# Variants of a nanobody against arsenate reductase

Target, arsenate reductase: MLKVYAYQGCSTCKNALKWLKAQGIAHQEIAIRETPPTVPELRSMLAAKGDDLRPLFNTSGQDYRALGMKDKLPAMSTDEALAMLAENGNLVKRPFALDETAGVHLVGFKEKEWAAALKR

Starting nanobody (both chains numbered sequentially): QVQLVESGGGMVQPGGSLRLSCAASGFTVSDYWMSWVRRAPGKGPEWVSSILKTRGFTLYADSVKGRFTISRDNAKNTLYLQMNSLKPEDTALYYCAKNGGGKGGGYTDWGQGTQVTVSS

The predicted pose of the binder on its target:
């Protein structure tokens, strides 16, 4: 079953959830700010994104800016970066959606990308 | 009830040192991302330093790196900020903050603050 980590104050998340319902795609919605993705889930997403940490971060977010992450992230170890994401859901790029059994790994909502991954 | 009580502030000359303490109750300090945040006169809040739950990874603002050290004492359930080589621009009200993953900088609980004044 598709897990979707989302924040209801985010218009992109609302669009993704609306689209999933319209397509009849079963999913579990998780409040990302209260329950961030786990380190194993983040590691799986990282691998799917070519071991590039940047796509996993909400780079337009206030927390990202306040911590100076643009300058810190290039020198940060993977273990540190994933720990940060698992401890502060505001830093995670959202919606964050995965289904390990189906091999689905999605961050941010792009309708064509989601359709290609989820409509079989 | 979550409570955070800061102490250890005072007046010092430039180049001096202070150690701030934050006594926590109602939760275990080592289970959370903990931060020091300061508010200088006429300025908004400025993030200073954090210690992560995972492995105690530490983060510092560029303005304090090399001069300040965040630490925790799990037996005393207390967060510390050792401040060395203090400058007039470090003058501020210093807050201890617990990160709960919430919006707006991610802090869910704060102390009352402790004043640090650096002047000749």
């Amino acid at each position: 079953m598709l897990k979707v980590y989302a924040y209801q104050g985010c218009s992109t998340c609302k669009n993704a959830l609306k689209w999933l319902k319209a397509q009849g795609i079963a999913h579990q919605e998780i409040a990302i700010r209260e329950t961030p993705p786990t380190v194993p889930e983040l590691r799986s997403m990282l691998a799917a994104k070519g071991d590039d940490l940047r796509p996993l971060f909400n780079t337009s977010g206030q927390d990202y800016r306040a911590l100076g992450m643009k300058d810190k992230l290039p020198a940060m170890s993977t273990d540190e970066a994933l720990a940060m994401l698992a401890e502060n859901g505001n830093l995670v790029k959202r919606p964050f959606a995965l289904d390990e059994t189906a091999g689905v790994h999605l961050v941010g909502f792009k309708e064509k990308e989601w359709a290609a991954a989820l409509k079989r | 009830q979550v409570q955070l009580v800061e102490s250890g502030g005072g007046m010092v000359q430039p180049g001096g040192s202070l150690r701030l303490s934050c006594a926590a109750s109602g939760f275990t300090v080592s289970d959370y991302w903990m931060s020091w945040v300061r508010r200088a006169p006429g300025k908004g809040p400025e993030w200073v330093s954090s210690i992560l739950k995972t492995r105690g990874f530490t983060l510092y603002a560029d303005s304090v790196k090399g001069r300040f050290t965040i630490s925790r004492d799990n037996a005393k359930n207390t967060l510390y900020l050792q401040m060395n080589s203090l400058k007039p621009e470090d003058t501020a009200l210093y807050y201890c903050a617990k990160n709960g993953g919430g919006k707006g900088g991610g802090y869910t609980d704060w102390g009352q603050g402790t004043q640090v004044t650096v002047s000749s």

Every structure and outcome here reflects a computer prediction of the interface, not a laboratory measurement.

## 1. L52Y

In this binder, L52Y was predicted to reduce binding. In the starting design, which served as the first template, L52 of CDR2 rested against target helix residues A83, M84 and E87. The tyrosine candidate could not be placed reliably, perhaps because its longer, rigid side chain crowded the helix. Leucine stayed.

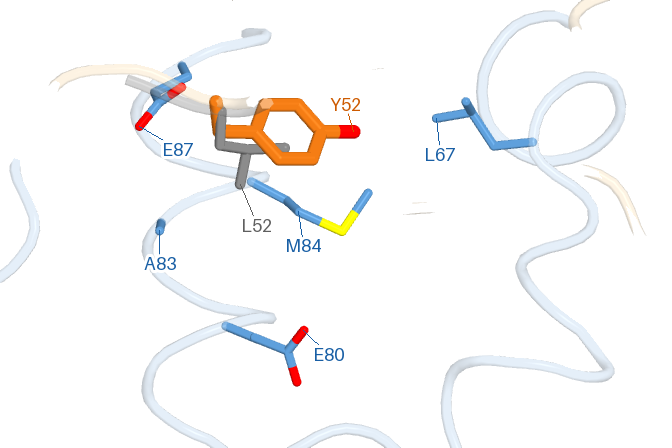
L52Y overlaid on the template's pose near target A83, M84 and E87, with the old side chain gray, the new one orange and target residues blue. The close-ups each come from a single predicted structure, whose polar contacts are dashed; some don't hold up in repeat predictions, and the text doesn't count them.

## 2. F57I

The F57I variant was expected to leave this binder less able to bind the target. F57 in CDR2 lay against target D79, E80 and A83, and isoleucine gave no dependable binding mode. A flat ring may cover alanine and the carbon portions of acidic side chains better than a short, branched group does. The template kept F57.

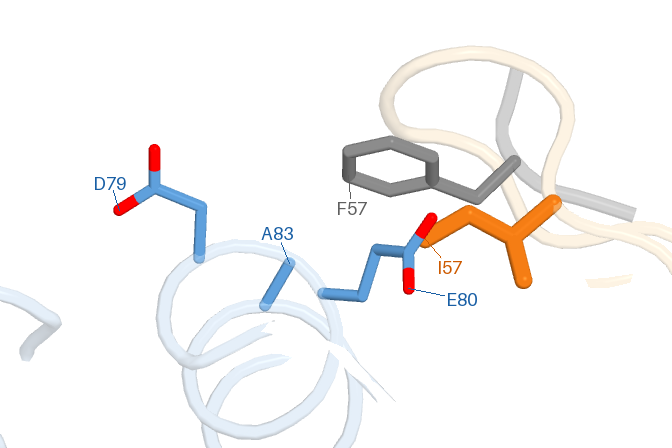
F57I beside target D79, E80 and A83.

## 3. R55H

Against the target, the R55H form was predicted to perform about on a par with the template. R55 in CDR2 formed a salt bridge with target D79, whereas the shorter, mostly neutral histidine made no consistent contact. The bridge therefore seemed to contribute little. With nothing gained, R55 stayed.

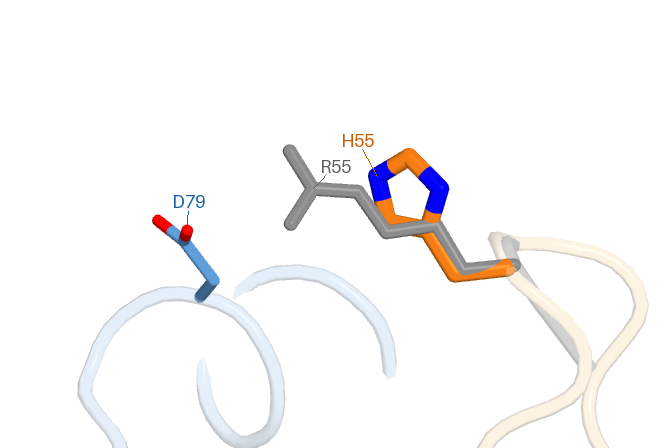
R55H beside target D79.

## 4. G102R

The predicted effect of G102R was stronger binding. G102 in CDR3 only grazed target R33. Arginine brushed both R33 and N90, while binder framework residue W47 lost its contact with target K72. These small changes did not clearly explain the gain. This candidate became the template.

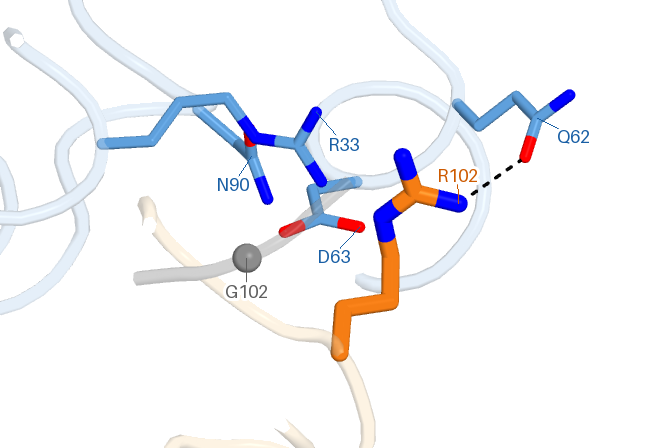
G102R near target R33, Q62, D63 and N90, with the old binder overlaid on the new pose.

## 5. G105E

The short version for G105E: much worse predicted binding. G105 in CDR3 had only marginal contact with target R33, and the candidate gave no trustworthy complex. Glutamate can pair with arginine, but with its neighbours unchanged, this loop may have been unable to accommodate it. The template was unchanged.

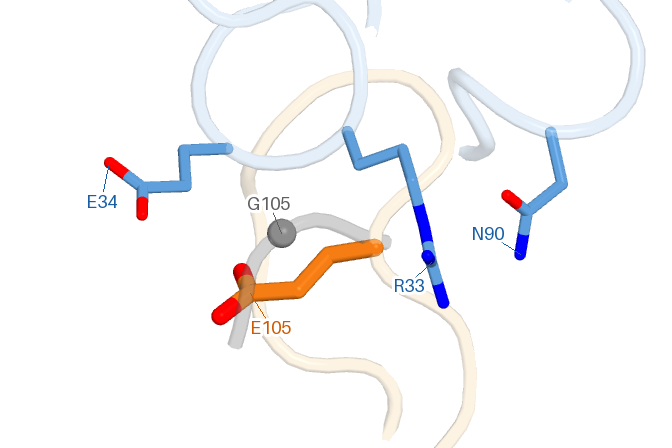
G105E overlaid on the template's pose near target R33, E34 and N90.

## 6. W33I

In the W33I variant, modelled recognition of the target was far poorer. W33 in CDR1 covered target L67, M84, E87, N88 and L91, a patch rich in hydrophobic side chains. The candidate had no reliable placement, plausibly because isoleucine was too small to span that surface. W33 stayed.

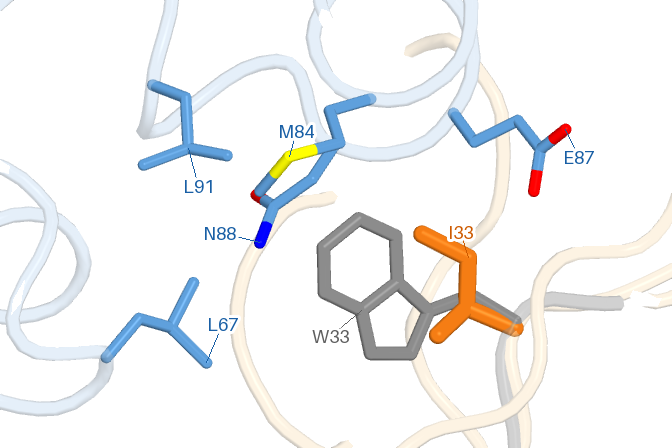
W33I overlaid on the template's pose among target L67, M84, E87, N88 and L91.

## 7. K53H, F57R and R102W

In this binder, K53H, F57R and R102W together were predicted to reduce binding sharply. In the template, K53 of CDR2 leaned on target E87 and shared a backbone hydrogen bond with it, F57 covered target D79, E80 and A83, and R102 skimmed target R33 and N90. No convincing complex emerged, even though arginine at 57 might have complemented the nearby acids. No single substitution could be blamed, and none was kept.

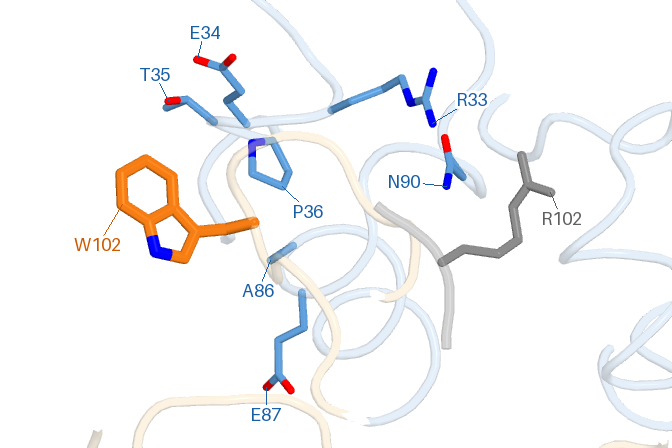
R102W overlaid on the template's pose near target R33, E34, E87 and N90.

## 8. R102G, G104E and G105E

The variant with R102G, G104E and G105E was expected to leave this binder far less able to bind the target. All three CDR3 positions had lightly touched target R33, with R102 also reaching target N90, and the new contacts could not be established. Undoing G102R while adding two acids may have upset the loop's charge or shape. The candidate was dropped.

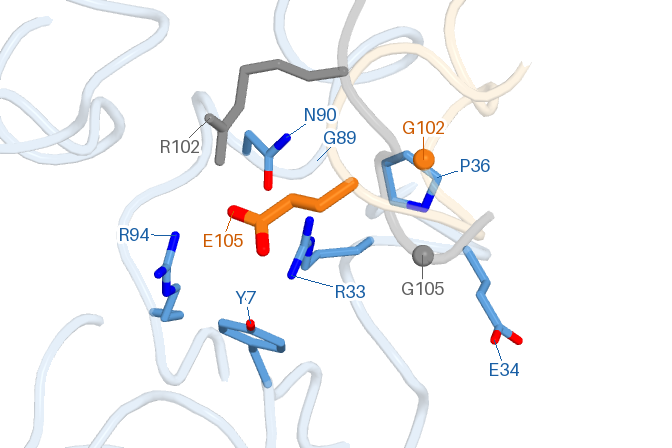
R102G and G105E overlaid on the template's pose near target R33, E34, N90 and R94.

## 9. G104I

Against the target, the G104I form was predicted to perform far worse than the template. G104 only skimmed target R33, so that contact hardly explained why the candidate lacked a credible binding mode. Isoleucine branches next to the backbone and may have restricted the shape this version of CDR3 needed. It was not kept.

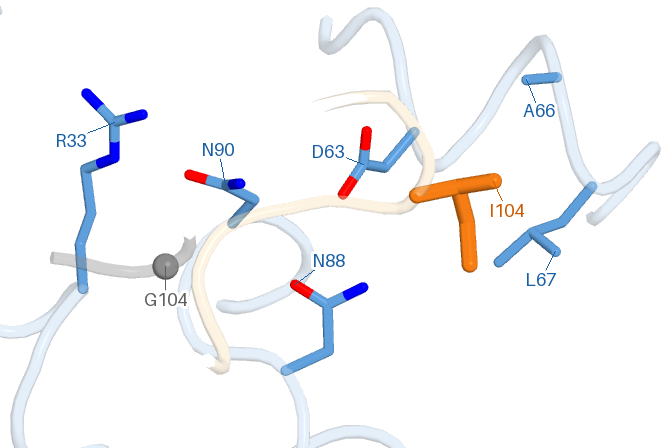
G104I overlaid on the template's pose near target R33, D63, A66 and L67.

## 10. L59A

The predicted effect of L59A was much weaker binding. L59 in CDR2 sat against target M84, a natural pairing of nonpolar side chains. With alanine the binder's position became uncertain, probably because a lone methyl group left a gap beside the methionine. L59 stayed.

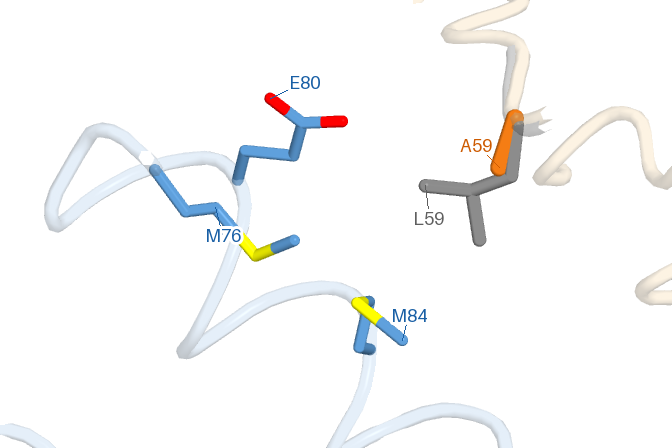
L59A overlaid on the template's pose near target M76, E80 and M84.

## 11. F57V

The short version for F57V: much worse binding was expected. Valine removed the ring lying over target D79, E80 and A83, and no dependable arrangement resulted. Together with F57I, this suggested that hydrophobicity alone was insufficient and that the ring's reach or flatness mattered. The template kept F57.

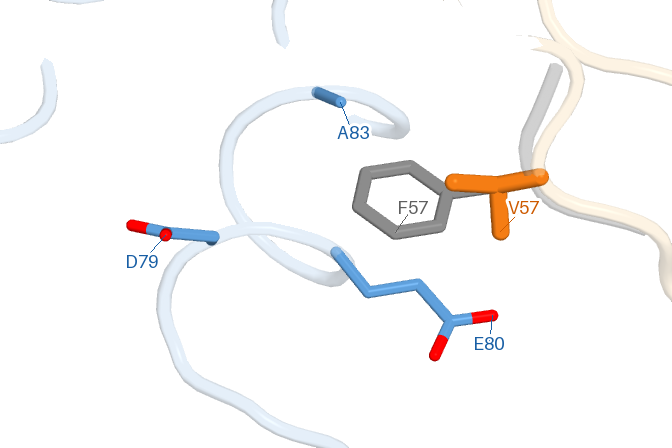
F57V beside target D79, E80 and A83.

## 12. K53N, G104N and G105V

In the variant with K53N, G104N and G105V, computed recognition of the target was far poorer. K53 had engaged target E87, and both glycines had brushed target R33. The candidate could not be positioned with confidence. These side chains may have strained CDR3, although their effect could not be separated from that of K53N. The template stood.

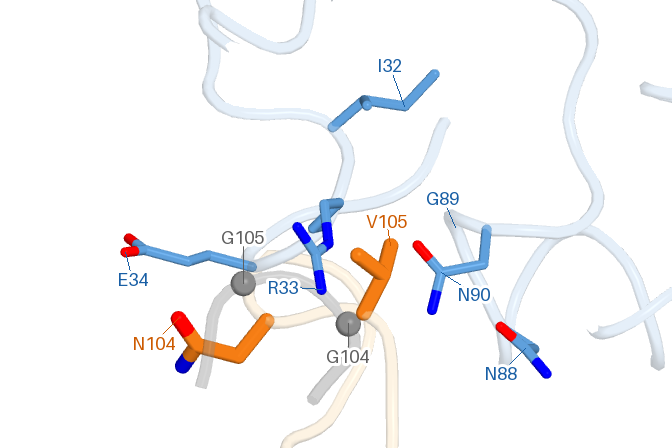
G104N and G105V overlaid on the template's pose near target R33, E34, N88 and N90.

## 13. G104R

In this binder, G104R was predicted to reduce binding greatly. Glycine had just reached target R33, and arginine yielded no reliable complex. Another positive charge beside binder R102 and K103 might have been repelled by R33, but uncharged isoleucine had also fared badly, so fit within the loop was another plausible cause. The substitution was dropped.

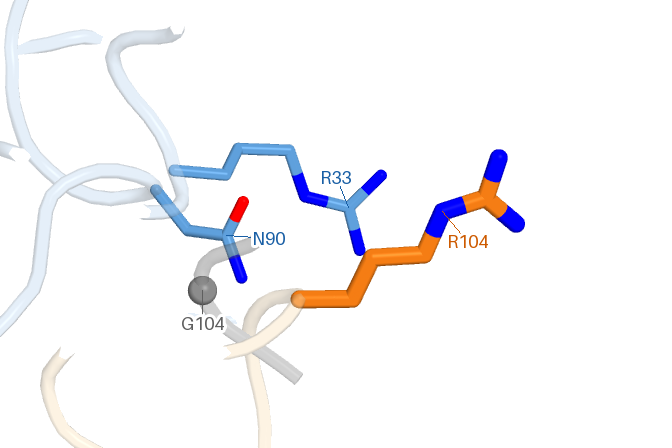
G104R beside target R33 and N90.

## 14. W33Y

The W33Y variant was expected to leave this binder much less able to bind the target. Tyrosine preserved an aromatic ring where tryptophan had covered the patch around target L67, M84 and L91, yet gave no convincing placement. Taken with W33I, this pointed to a need for tryptophan's broad double ring. W33 stayed.

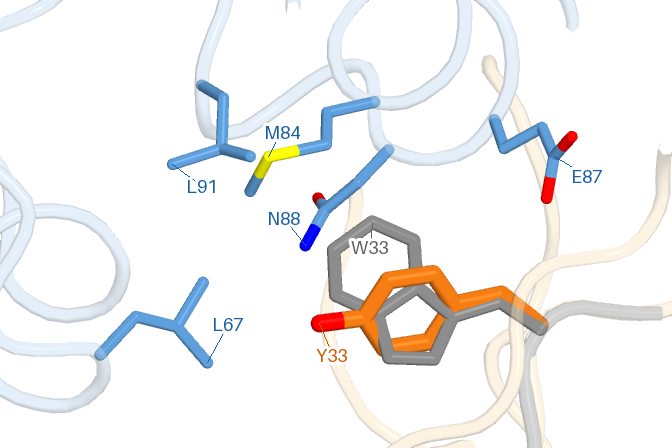
W33Y overlaid on the template's pose among target L67, M84, E87, N88 and L91.

## 15. N99G

Against the target, the N99G form was computed to perform far worse than the template. N99 in CDR3 had no persistent target contact, so contacts did not explain why the glycine candidate lacked a clear binding mode. Asparagine may have supported the loop from within the binder. It was retained.

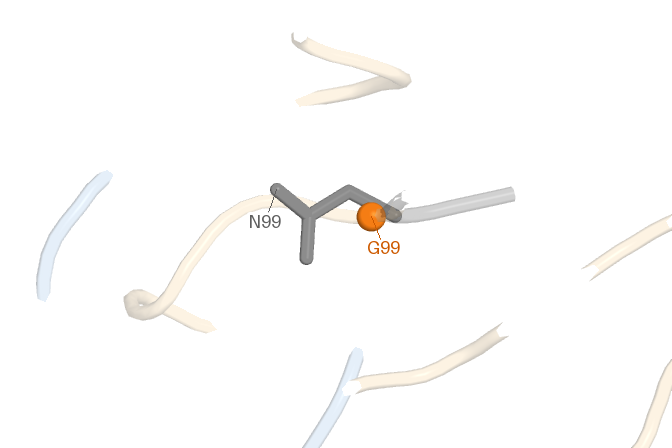
N99G overlaid on the template's pose, with no target residue near enough to be drawn.

## 16. K53R, N99L and R102G

The predicted effect of K53R, N99L and R102G was much weaker binding. K53 had contacted target E87, R102 had grazed target R33 and N90, and N99 had no regular target partner. The new interface could not be modelled reliably. Earlier single substitutions made the losses of N99 and R102 plausible causes, but neither was isolated here. The template stood.

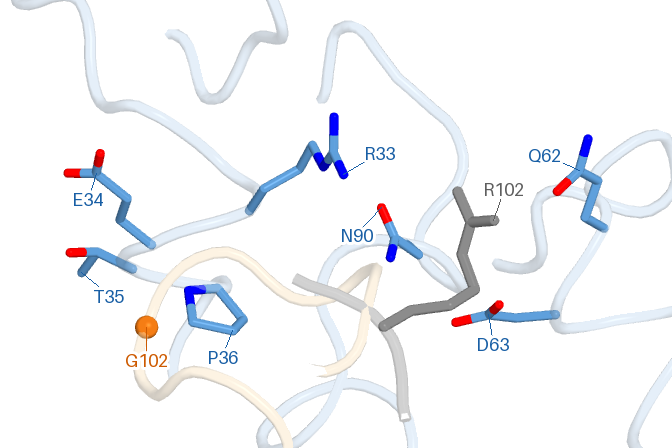
R102G overlaid on the template's pose near target R33, E34, D63 and N90.

## 17. K103F, G104L and G105E

The short version for K103F, G104L and G105E: much better predicted binding. These CDR3 positions had only brushed target R33. Now F103 lay against target D63 and L67, L104 rested on target A66, and both F103 and E105 made backbone hydrogen bonds with D63. Binder W47 also regained its contact with target K72.

The hydrophobic side chains plausibly seated the loop on this helix, outweighing the closeness of E105 to the similarly charged D63. G105E alone had been very unfavourable, as had isoleucine at 104, which suggested that these positions depended on their neighbours. The credit belonged to the combination, and this candidate became the template.

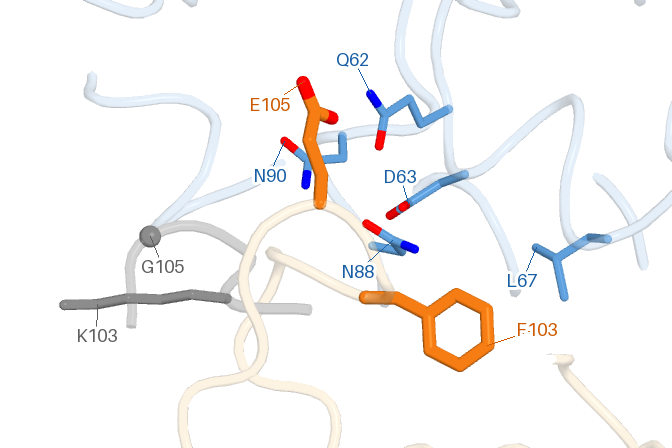
K103F and G105E near target Q62, D63 and L67, with the old binder overlaid on the new pose.

## 18. K53Y, R55N and F103S

In the variant with K53Y, R55N and F103S, modelled recognition of the target was far poorer. Y53 kept the backbone hydrogen bond with target E87 and added packing there, while N55 lost the salt bridge to target D79. S103 gave up phenylalanine's packing and hydrogen bond, merely skimming target R33, D63 and N90.

Nearby, R102 no longer lay against target R33 as it did in the template, L104 left target A66, and E105 was no longer close to target D63. Since R55H had lost the same salt bridge at little cost, loosening of CDR3 by F103S seemed the likeliest cause, though it was not tested alone. The candidate was dropped.

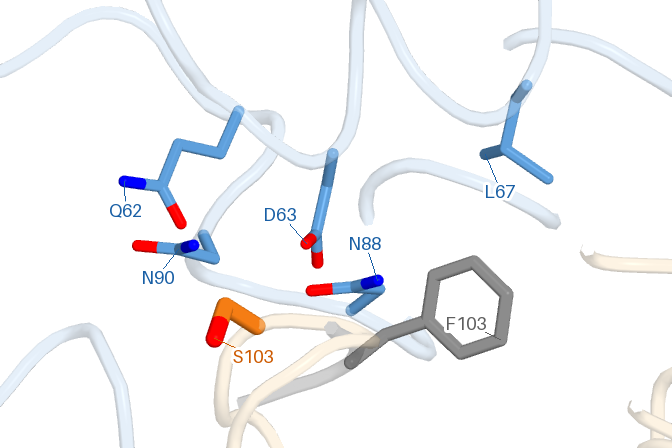
F103S near target Q62, D63, L67 and N90.

## 19. K53L, F103L and L104Y

In this binder, K53L, F103L and L104Y were predicted to reduce binding severely. In the template, K53 shared a backbone hydrogen bond with target E87, F103 covered target D63 and L67, and L104 met target A66. The candidate produced no dependable complex. Shrinking 103 while enlarging 104 may have spoiled the fit, although K53L could also have contributed. None was kept.

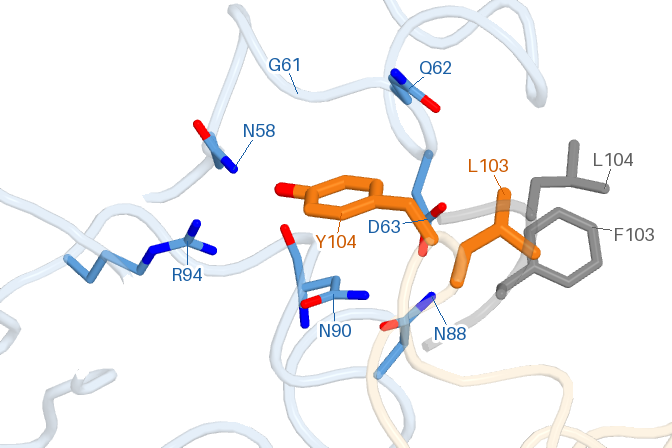
L104Y and F103L overlaid on the template's pose near target Q62, D63, N88 and N90.

## The best design overall

Candidate 17 ranked highest, carrying G102R, K103F, G104L and G105E. Its predicted binding was far better than that of the start, and its interface was modelled with moderate confidence.

Final sequence: QVQLVESGGGMVQPGGSLRLSCAASGFTVSDYWMSWVRRAPGKGPEWVSSILKTRGFTLYADSVKGRFTISRDNAKNTLYLQMNSLKPEDTALYYCAKNGGRFLEGYTDWGQGTQVTVSS

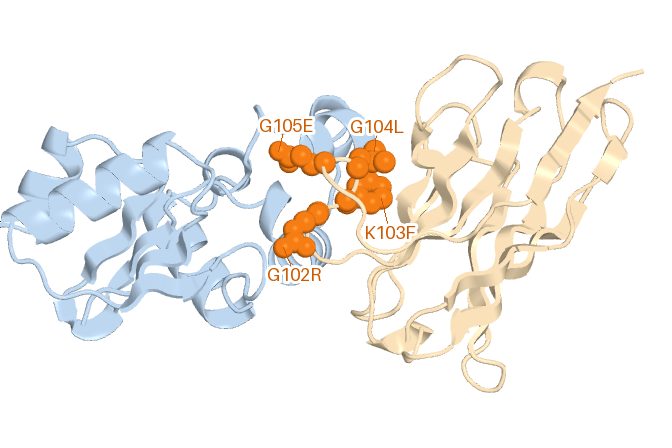
The whole final complex, with the target pale blue, the binder pale orange and side chains that differ from the start as orange spheres.

## What this target wanted from a binder

The predictions favoured closely fitted hydrophobic side chains over the target's helices: tryptophan at binder position 33 across L67, M84 and L91, leucines at binder positions 52 and 59 against M84, and phenylalanine at binder position 57 over D79, E80 and A83. Around these, binder K53 and T54 formed hydrogen bonds with target E87, and framework residues W47, Y60 and D62 engaged target K72, although none of these was varied alone. The salt bridge from binder R55 appeared dispensable.

In CDR3, the predictions favoured keeping N99 and placing arginine at 102, which in the final model lay against target R33, despite their shared charge, and formed a salt bridge with target E34. They favoured F103, L104 and E105 as a set, combining packing around target A66 and L67 with backbone hydrogen bonds to target D63.

The binder changes they disfavoured were smaller side chains at 33, 57 or 59, tyrosine at 52, the lone substitutions tried at 104 and 105, and the combinations that removed the ring of F103.